Q: The target is a MarR family transcriptional regulator from Calditrichota, possibly just one domain of it: MAEKDLKDLADLKAIFRLSSTKSPSEVTLRSAEWAIITQIDGHKSIGDVAEILALSTDEAINLFNGLFQKGLIEILSVAKEEKKQVPLSFFEKLSEELTKIIGPVAPYLIEDTLWDMEIKKEECDVRKIPEMIEAISEEIPDELKRVQFQKVMLEEMKNLESA

The starting binder is a nanobody: QVQLVESGGGLVQTGDSLRLSCAASGRTSSNTMMGWFRQAPGKERELVAAILLNGGGTYYADFAKGRFTISRDNAKNMLYLRMSSLKPEDTAVYYCAADDYSRDTSPDYDYDYWGQGTQVTVSS

Here is the predicted structure of the unmutated complex.
């Protein structure tokens, strides 16, 4: 529990609140730590605070980590980029449409492309989809078929934005 | 180098208000953190309130919230602590402190500059 989530603390979008159970007055703090504390309002991220205090990213992360390890601040949210997950139905549609265009080689092209881009279907970020579709399109030699695939998948990408 | 001189302490009664002043002389920077601390007899020094000179962020200890207000006049190099609804437990020596947090070259946890303190005594 104490050491976990160092990756989350390195995320400049992490947002903190002051602890409800341990007051900063229970420990002796450096002036830089007090400066951080004056900026914690439940809305500013590590990155926001670093900019306000004119601290480097590394300095800010170190100070926040120290306050966190002392139990003086608590993670309110880790504002990682909101990653809309691509539903598995999108990959089913992709396979179906690509098969109509290039035939039984389609599943292998899709698998190779996912592997090359390090994409897992179960946790795919919707923002990776345009690049994936472009990569697959480049492997379709017939220009008419390529445009057909692109048009169909453009519609499917629009459906992802509305979900 | 910064020199800090507190004033405005004294003997008051429960429920009274009092304003402490801290005159800073010397050079401060945009990275200066200032604060009021207090120390009652037999107790450790504790933060009362802190303020970031640029940006205006503040922090108040729980006992000070709603009763004390820290403020800064940058043009005059003055730091203030307005205390209202004073209680006997607020009796202490109050210290003004300052530090440049970007030049933290010391491993210790104290501010670099401290005033000599001003006594506040609150009677029943």
């Amino acid at each position: 529990m104490a050491e976990k989530d160092l990756k989350d603390l390195a995320d400049l979008k992490a947002i903190f609140r002051l602890s409800s159970t341990k007051s900063p007055s229970e420990v002796t703090l450096r002036s830089a730590e007090w400066a951080i504390i004056t900026q914690i309002d439940g809305h500013k991220s590590i990155g926001d605070v670093a900019e306000i205090l004119a601290l480097s990213t590394d300095e800010a992360i170190n100070l926040f980590n120290g306050l966190f390890q002392k139990g003086l601040i608590e993670i309110l949210s880790v504002a990682k980029e909101e990653k809309k997950q691509v539903p598995l139905s999108f990959f089913e549609k992709l396979s179906e449409e690509l098969t109509k265009i290039i035939g039984p080689v389609a599943p292998y092209l899709i698998e190779d492309t996912l592997w090359d881009m390090e994409i897992k279907k179960e946790e795919c970020d919707v923002r990776k989809i345009p690049e994936m579709i472009e990569a697959i399109s480049e492997e379709i030699p017939d220009e008419l078929k390529r445009v057909q695939f692109q048009k169909v998948m453009l519609e499917e990408m629009k459906n992802l934005e509305s979900a | 180098q910064v020199q800090l001189v507190e004033s405005g302490g004294g003997l008051v009664q429960t429920g009274d208000s009092l304003r402490l002043s801290c005159a800073a002389s010397g050079r401060t920077s945009s990275n200066t953190m200032m604060g009021w601390f207090r120390q009652a007899p037999g107790k450790e020094r504790e933060l009362v309130a802190a303020i970031l000179l640029n940006g205006g962020g503040t922090y108040y200890a729980d006992f000070a919230k709603g009763r004390f207000t820290i403020s800064r006049d940058n043009a005059k190099n003055m730091l203030y602590l307005r205390m209202s609804s004073l209680k006997p437990e607020d009796t202490a020596v109050y210290y003004c402190a300052a530090d440049d947090y970007s030049r933290d070259t010391s491993p210790d946890y104290d501010y670099d500059y401290w005033g000599q303190g001003t006594q506040v005594t609150v009677s029943s």

How does it sit?

A: The structures and binding effects here are all computed, not measured, and numbering runs sequentially along each chain. The nanobody covers a largely helical patch. The target's Trp34 contacts binder Met33 in CDR1, Leu47 in the framework, Tyr59 in CDR2 and Tyr111 in CDR3. Also in CDR3, Asp99 hydrogen-bonds to target Ser31, and Asp104 forms a salt bridge with target Arg30. This design is our first baseline.

Q: What does G57S do in CDR2?

A: It is predicted to be harmless, ranking about level. Binder Gly57 only grazes target Thr38 and Gln39, whereas serine rests against Thr38 and hydrogen-bonds to Gln39. The added contact brings no clear gain, so glycine stays.

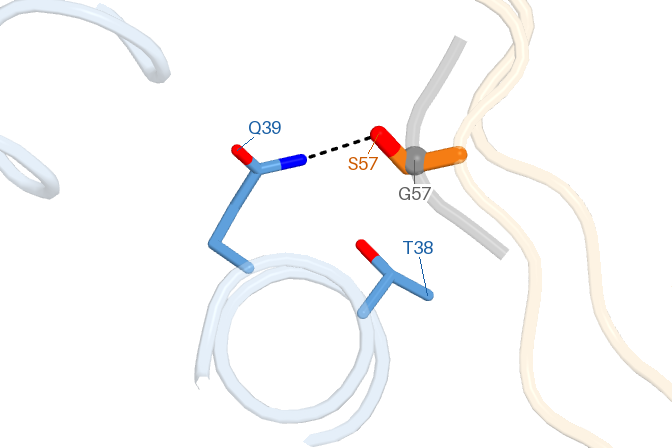
G57S near target Thr38 and Gln39, with the old side chain gray, the new one orange and target residues blue. Dashes in these pictures mark polar contacts in a single prediction; a bond that most other predictions lack is treated as absent in the text.

Q: And Y109R, in CDR3?

A: The mutant ranks far lower. Binder Tyr109 lies against target Thr28, Leu29 and Arg30, but arginine yields no reliable placement of the nanobody. Losing the ring and putting a positive charge near Arg30 may both hurt.

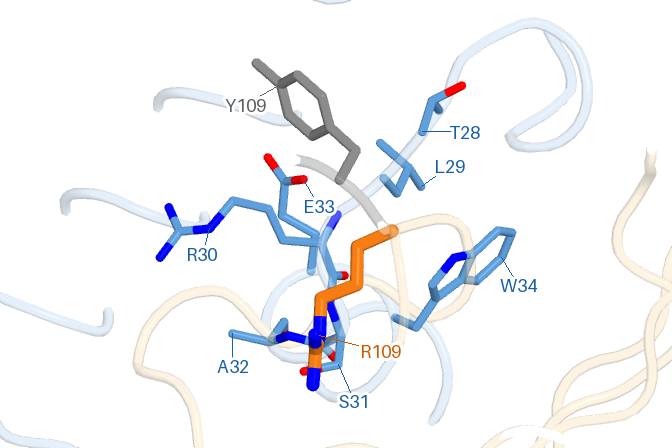
Y109R overlaid on the earlier pose, near target Thr28, Leu29 and Arg30.

Q: How does G57F fare?

A: It is predicted to be very harmful, and the binding mode becomes uncertain. A bulky ring probably cannot fit where glycine skims target Thr38 and Gln39.

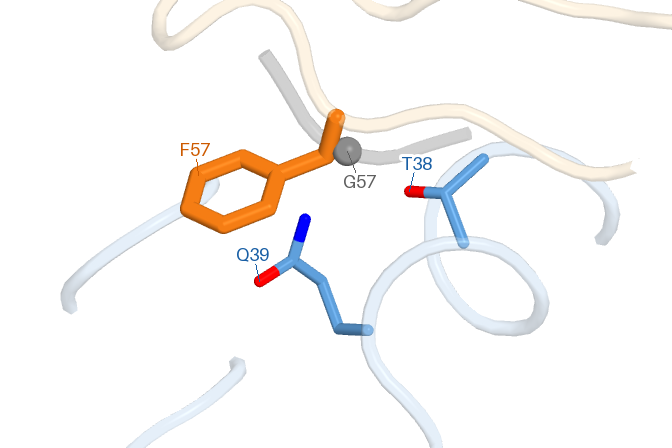
G57F beside target Thr38 and Gln39.

Q: What about Y101P in CDR3?

A: It ranks lower. Binder Tyr101 touches target Ser31, Ala32, Ala35, Leu53 and Leu55, and hydrogen-bonds to the Leu53 backbone. No dependable complex emerges with proline, which has less reach and may distort the loop.

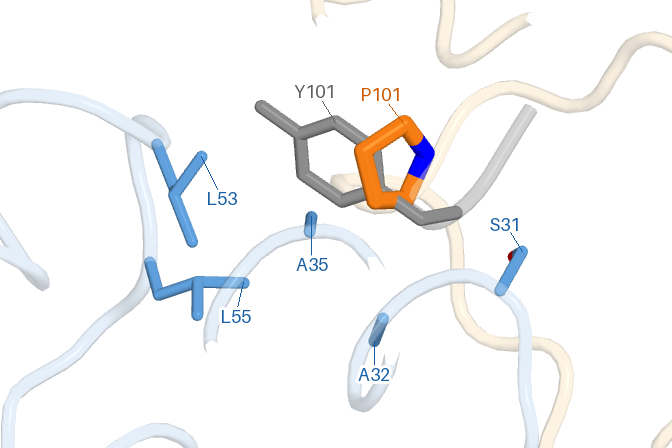
Y101P with target Ser31, Ala32, Ala35, Leu53 and Leu55.

Q: What happens with Y111N?

A: The ranking is essentially unchanged. Binder Tyr111 leans on target Ser31 and Trp34, while asparagine makes no lasting contact. The ring seems dispensable in this design, but the swap is not kept.

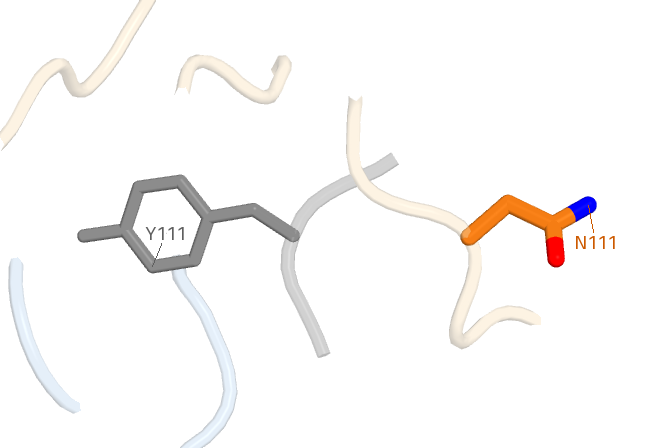
Y111N with the old binder overlaid on the new pose and no target residue near enough to draw.

Q: And G57N?

A: This mutant ranks far lower, with no trustworthy pose. Asparagine is polar like serine but larger, which suggests that space beside target Thr38 and Gln39 is limiting.

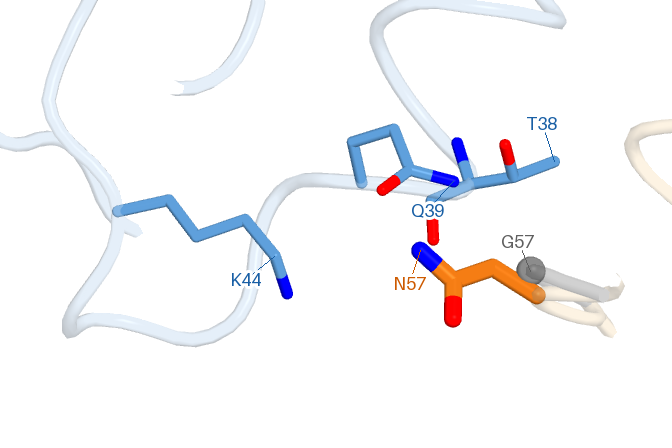
G57N overlaid on the earlier pose, near target Thr38, Gln39 and Lys44.

Q: What does D99N change?

A: The swap is predicted to be harmful. Binder Asn99 keeps the aspartate's contact and hydrogen bond with target Ser31, though binder Tyr111 loses touch with that serine. The charged aspartate may accept the bond more strongly or support the loop better.

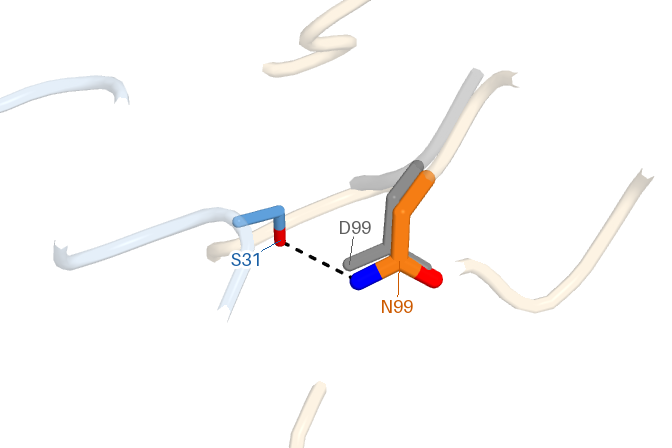
D99N beside target Ser31.

Q: How about D104Y?

A: It ranks lower. Binder Asp104's salt bridge to target Arg30 gives way to a tyrosine contact with target Leu63, which apparently does not repay the lost charge pair.

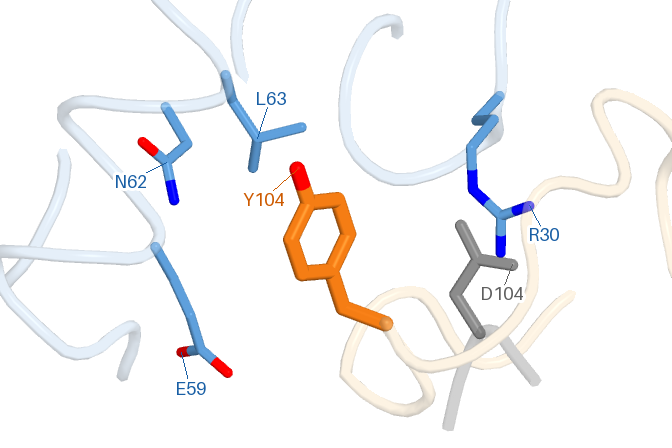
D104Y with target Arg30, Glu59, Asn62 and Leu63.

Q: What does L52I do in CDR2?

A: It ranks higher and becomes the baseline. Binder Leu52 touches target Leu53, whereas isoleucine meets target Ala35 and Thr38. Elsewhere, binder Tyr109 gains a hydrogen bond to target Lys70. Binder Tyr111 leaves target Trp34, touches Arg30 and bonds to the Leu29 backbone. Binder Met33 loses target Ala35, and binder Tyr59 loses target Leu18. Isoleucine's branching may reseat the interface, so the benefit cannot be pinned on one contact.

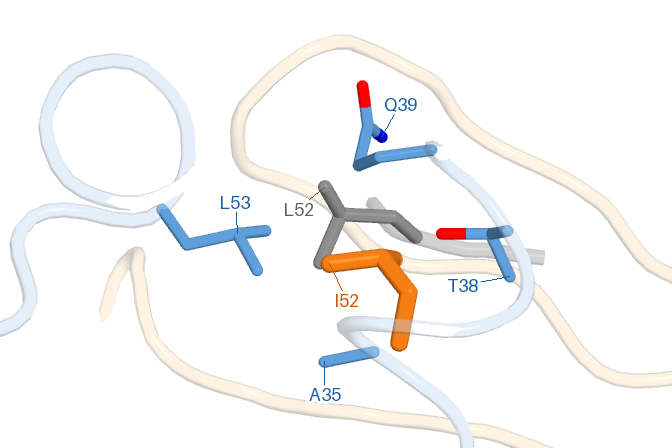
L52I with target Ala35, Thr38, Gln39 and Leu53.

Q: And Y101L?

A: Predicted to be helpful, it joins L52I in the baseline. Leucine keeps target Ala32 and Leu53 but gives up the tyrosine's other contacts and its hydrogen bond. Binder Asn31 now bonds to the target's Leu53 backbone, the backbone of binder Asn54 bonds to target Gln39, and binder Met33 regains target Ala35. Meanwhile, binder Ile52 loses target Ala35 and Thr38, and binder Tyr109 loses target Thr28. A smaller hydrophobic side chain may let the neighboring loops settle closer.

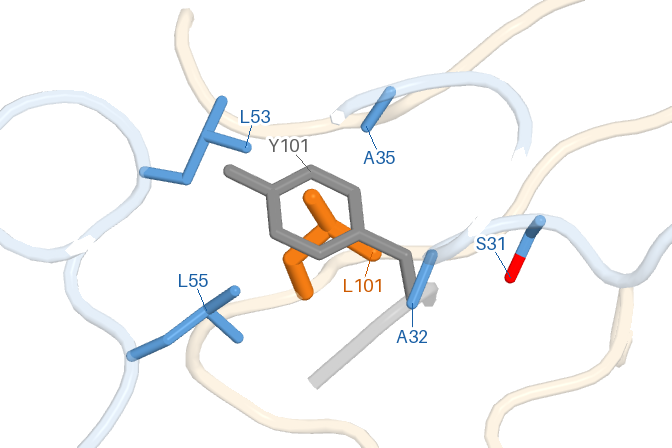
Y101L with target Ser31, Ala32, Ala35, Leu53 and Leu55.

Q: What about Y111L?

A: The mutant ranks far lower. In this baseline binder Tyr111 rests on target Ser31, and with leucine the nanobody finds no convincing position. The contacts do not explain why asparagine was tolerated earlier, although the baseline has since changed.

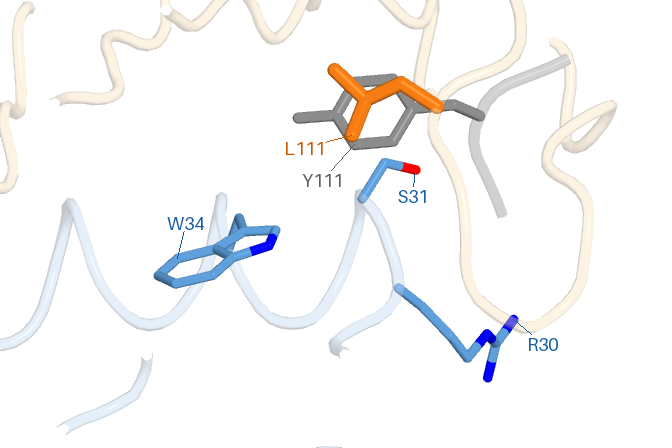
Y111L near target Arg30, Ser31 and Trp34.

Q: How does L101P fare?

A: It is predicted to be strongly harmful. Binder Leu101 nestles against target Ala32 and Leu53, while proline again leaves the docking unresolved. Since leucine is smaller than tyrosine and does well, proline's rigid backbone is a plausible cause.

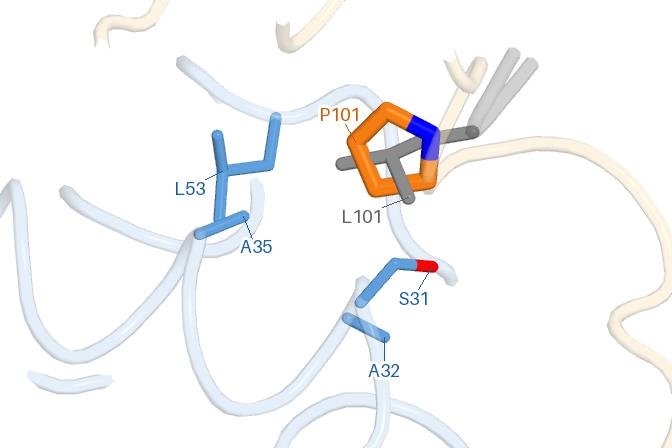
L101P with target Ser31, Ala32, Ala35 and Leu53.

Q: And G57R?

A: It ranks far lower, without a credible pose. The long, charged arginine probably crowds target Thr38 and Gln39, which glycine only brushes.

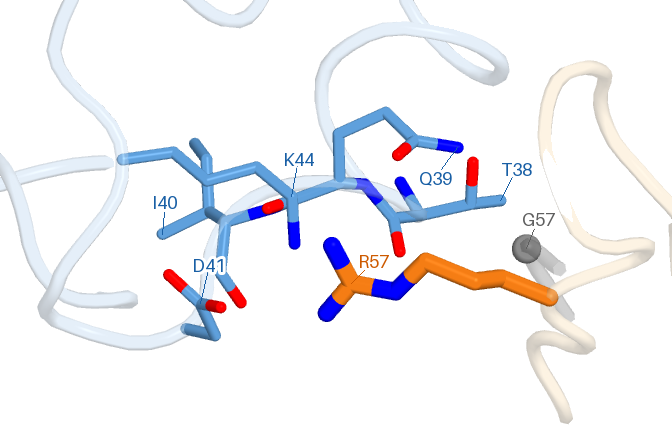
G57R overlaid on the earlier pose, near target Thr38, Gln39, Asp41 and Lys44.

Q: What does M33K do in CDR1?

A: The swap is predicted to be very harmful. Binder Met33 fits against target Ser31, Trp34 and Ala35, and lysine gives no well-defined complex. Burying a charge on this largely nonpolar patch is probably costly.

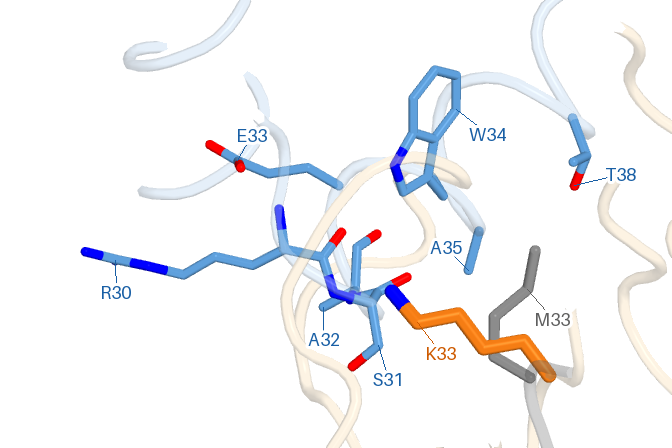
M33K overlaid on the earlier pose, near target Ser31, Trp34 and Ala35.

Q: What about Y111F?

A: It ranks higher and is carried into the baseline. Phenylalanine keeps the tyrosine's contact with target Ser31 and also reaches target Trp34, while binder Asp110 loses contact with target Arg30. Without the hydroxyl, the ring may sit more comfortably against the tryptophan.

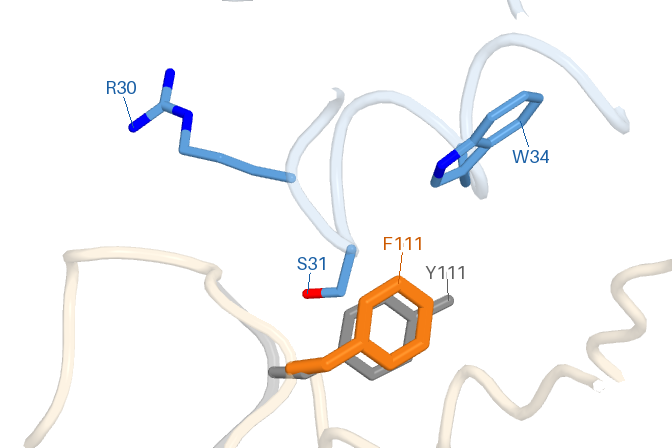
Y111F near target Arg30, Ser31 and Trp34.

Q: And G55D, in CDR2?

A: That mutant ranks lower. Binder Gly55 has only glancing contact with target Gln39 and Ile52. Aspartate hydrogen-bonds to Gln39, but the bond from binder Asn54's backbone to that residue disappears. The exchange seems unfavorable, perhaps because the loop needs glycine's flexibility.

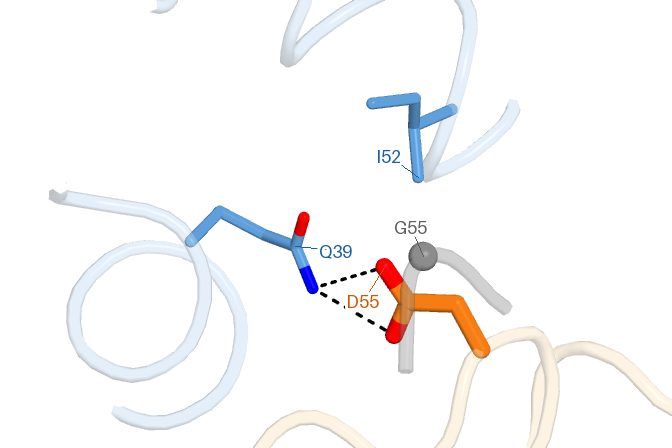
G55D beside target Gln39 and Ile52.

Q: What happens with N54Y?

A: It is predicted to be harmful. Binder Asn54 bonds through its backbone to target Gln39, and also bonds to the backbone of target Ile52. Tyrosine merely lies against Ile52. Binder Tyr59 regains target Leu18, but the new packing apparently cannot replace the hydrogen bonds.

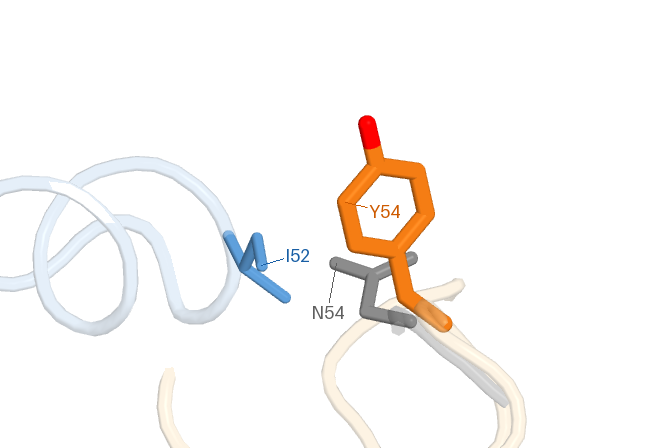
N54Y beside target Ile52.

Q: How does G57L fare?

A: It ranks far lower, and the nanobody's placement is unreliable. Leucine, like phenylalanine, asparagine and arginine, seems too large for glycine's spot beside target Thr38 and Gln39.

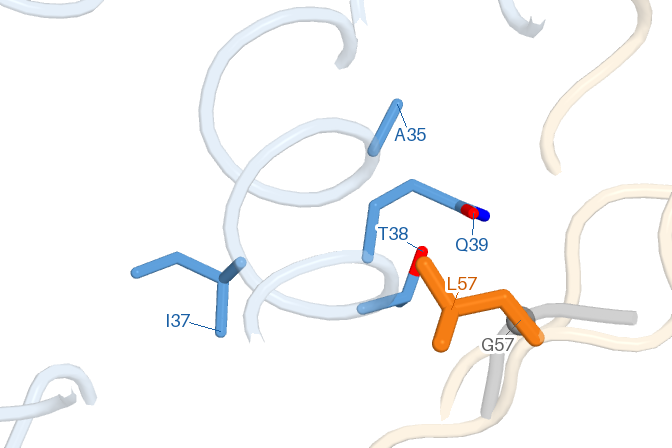
G57L overlaid on the earlier pose, near target Ala35, Ile37, Thr38 and Gln39.

Q: Which design is best overall?

A: The one carrying L52I, Y101L and Y111F. It ranks far higher than the start, and its interface is confidently predicted.

Its sequence is: QVQLVESGGGLVQTGDSLRLSCAASGRTSSNTMMGWFRQAPGKERELVAAIILNGGGTYYADFAKGRFTISRDNAKNMLYLRMSSLKPEDTAVYYCAADDLSRDTSPDYDFDYWGQGTQVTVSS

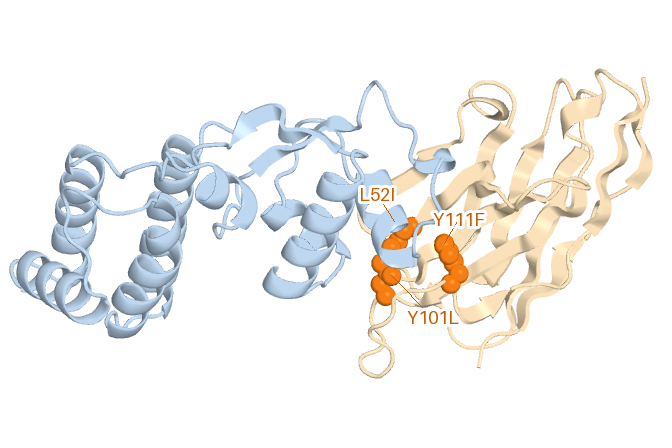
The final complex, with the target pale blue, the binder pale orange and the changed side chains as orange spheres.

Q: What does this target want from a binder?

A: The predictions favor nonpolar cover around the target's Ser31, Ala32, Trp34 and Ala35. Binder Met33, Leu47, Tyr59 and Phe111 gather around Trp34, while Leu101 covers Ser31 and Ala32. Isoleucine is preferred to leucine at binder position 52, perhaps indirectly, since its own contacts do not persist.

Hydrogen bonds border that core. Binder Asp99 holds target Ser31, binder Asn31 holds the target's Leu53 backbone, and binder Asn54 reaches target Gln39 and Ile52. The backbone of binder Asp108 bonds to target Arg30. Binder Tyr109 now bonds to target Ser31 and Glu59 and touches Ala32 and Leu55. Aspartate also beats tyrosine at binder position 104 in the starting design, though its salt bridge is not among the final contacts.

On the binder, the predictions favor keeping glycine at 55, aspartate at 99, asparagine at 54 and nothing larger than serine at 57. They argue against positive charge at 33 or 109, proline at 101 and leucine at 111.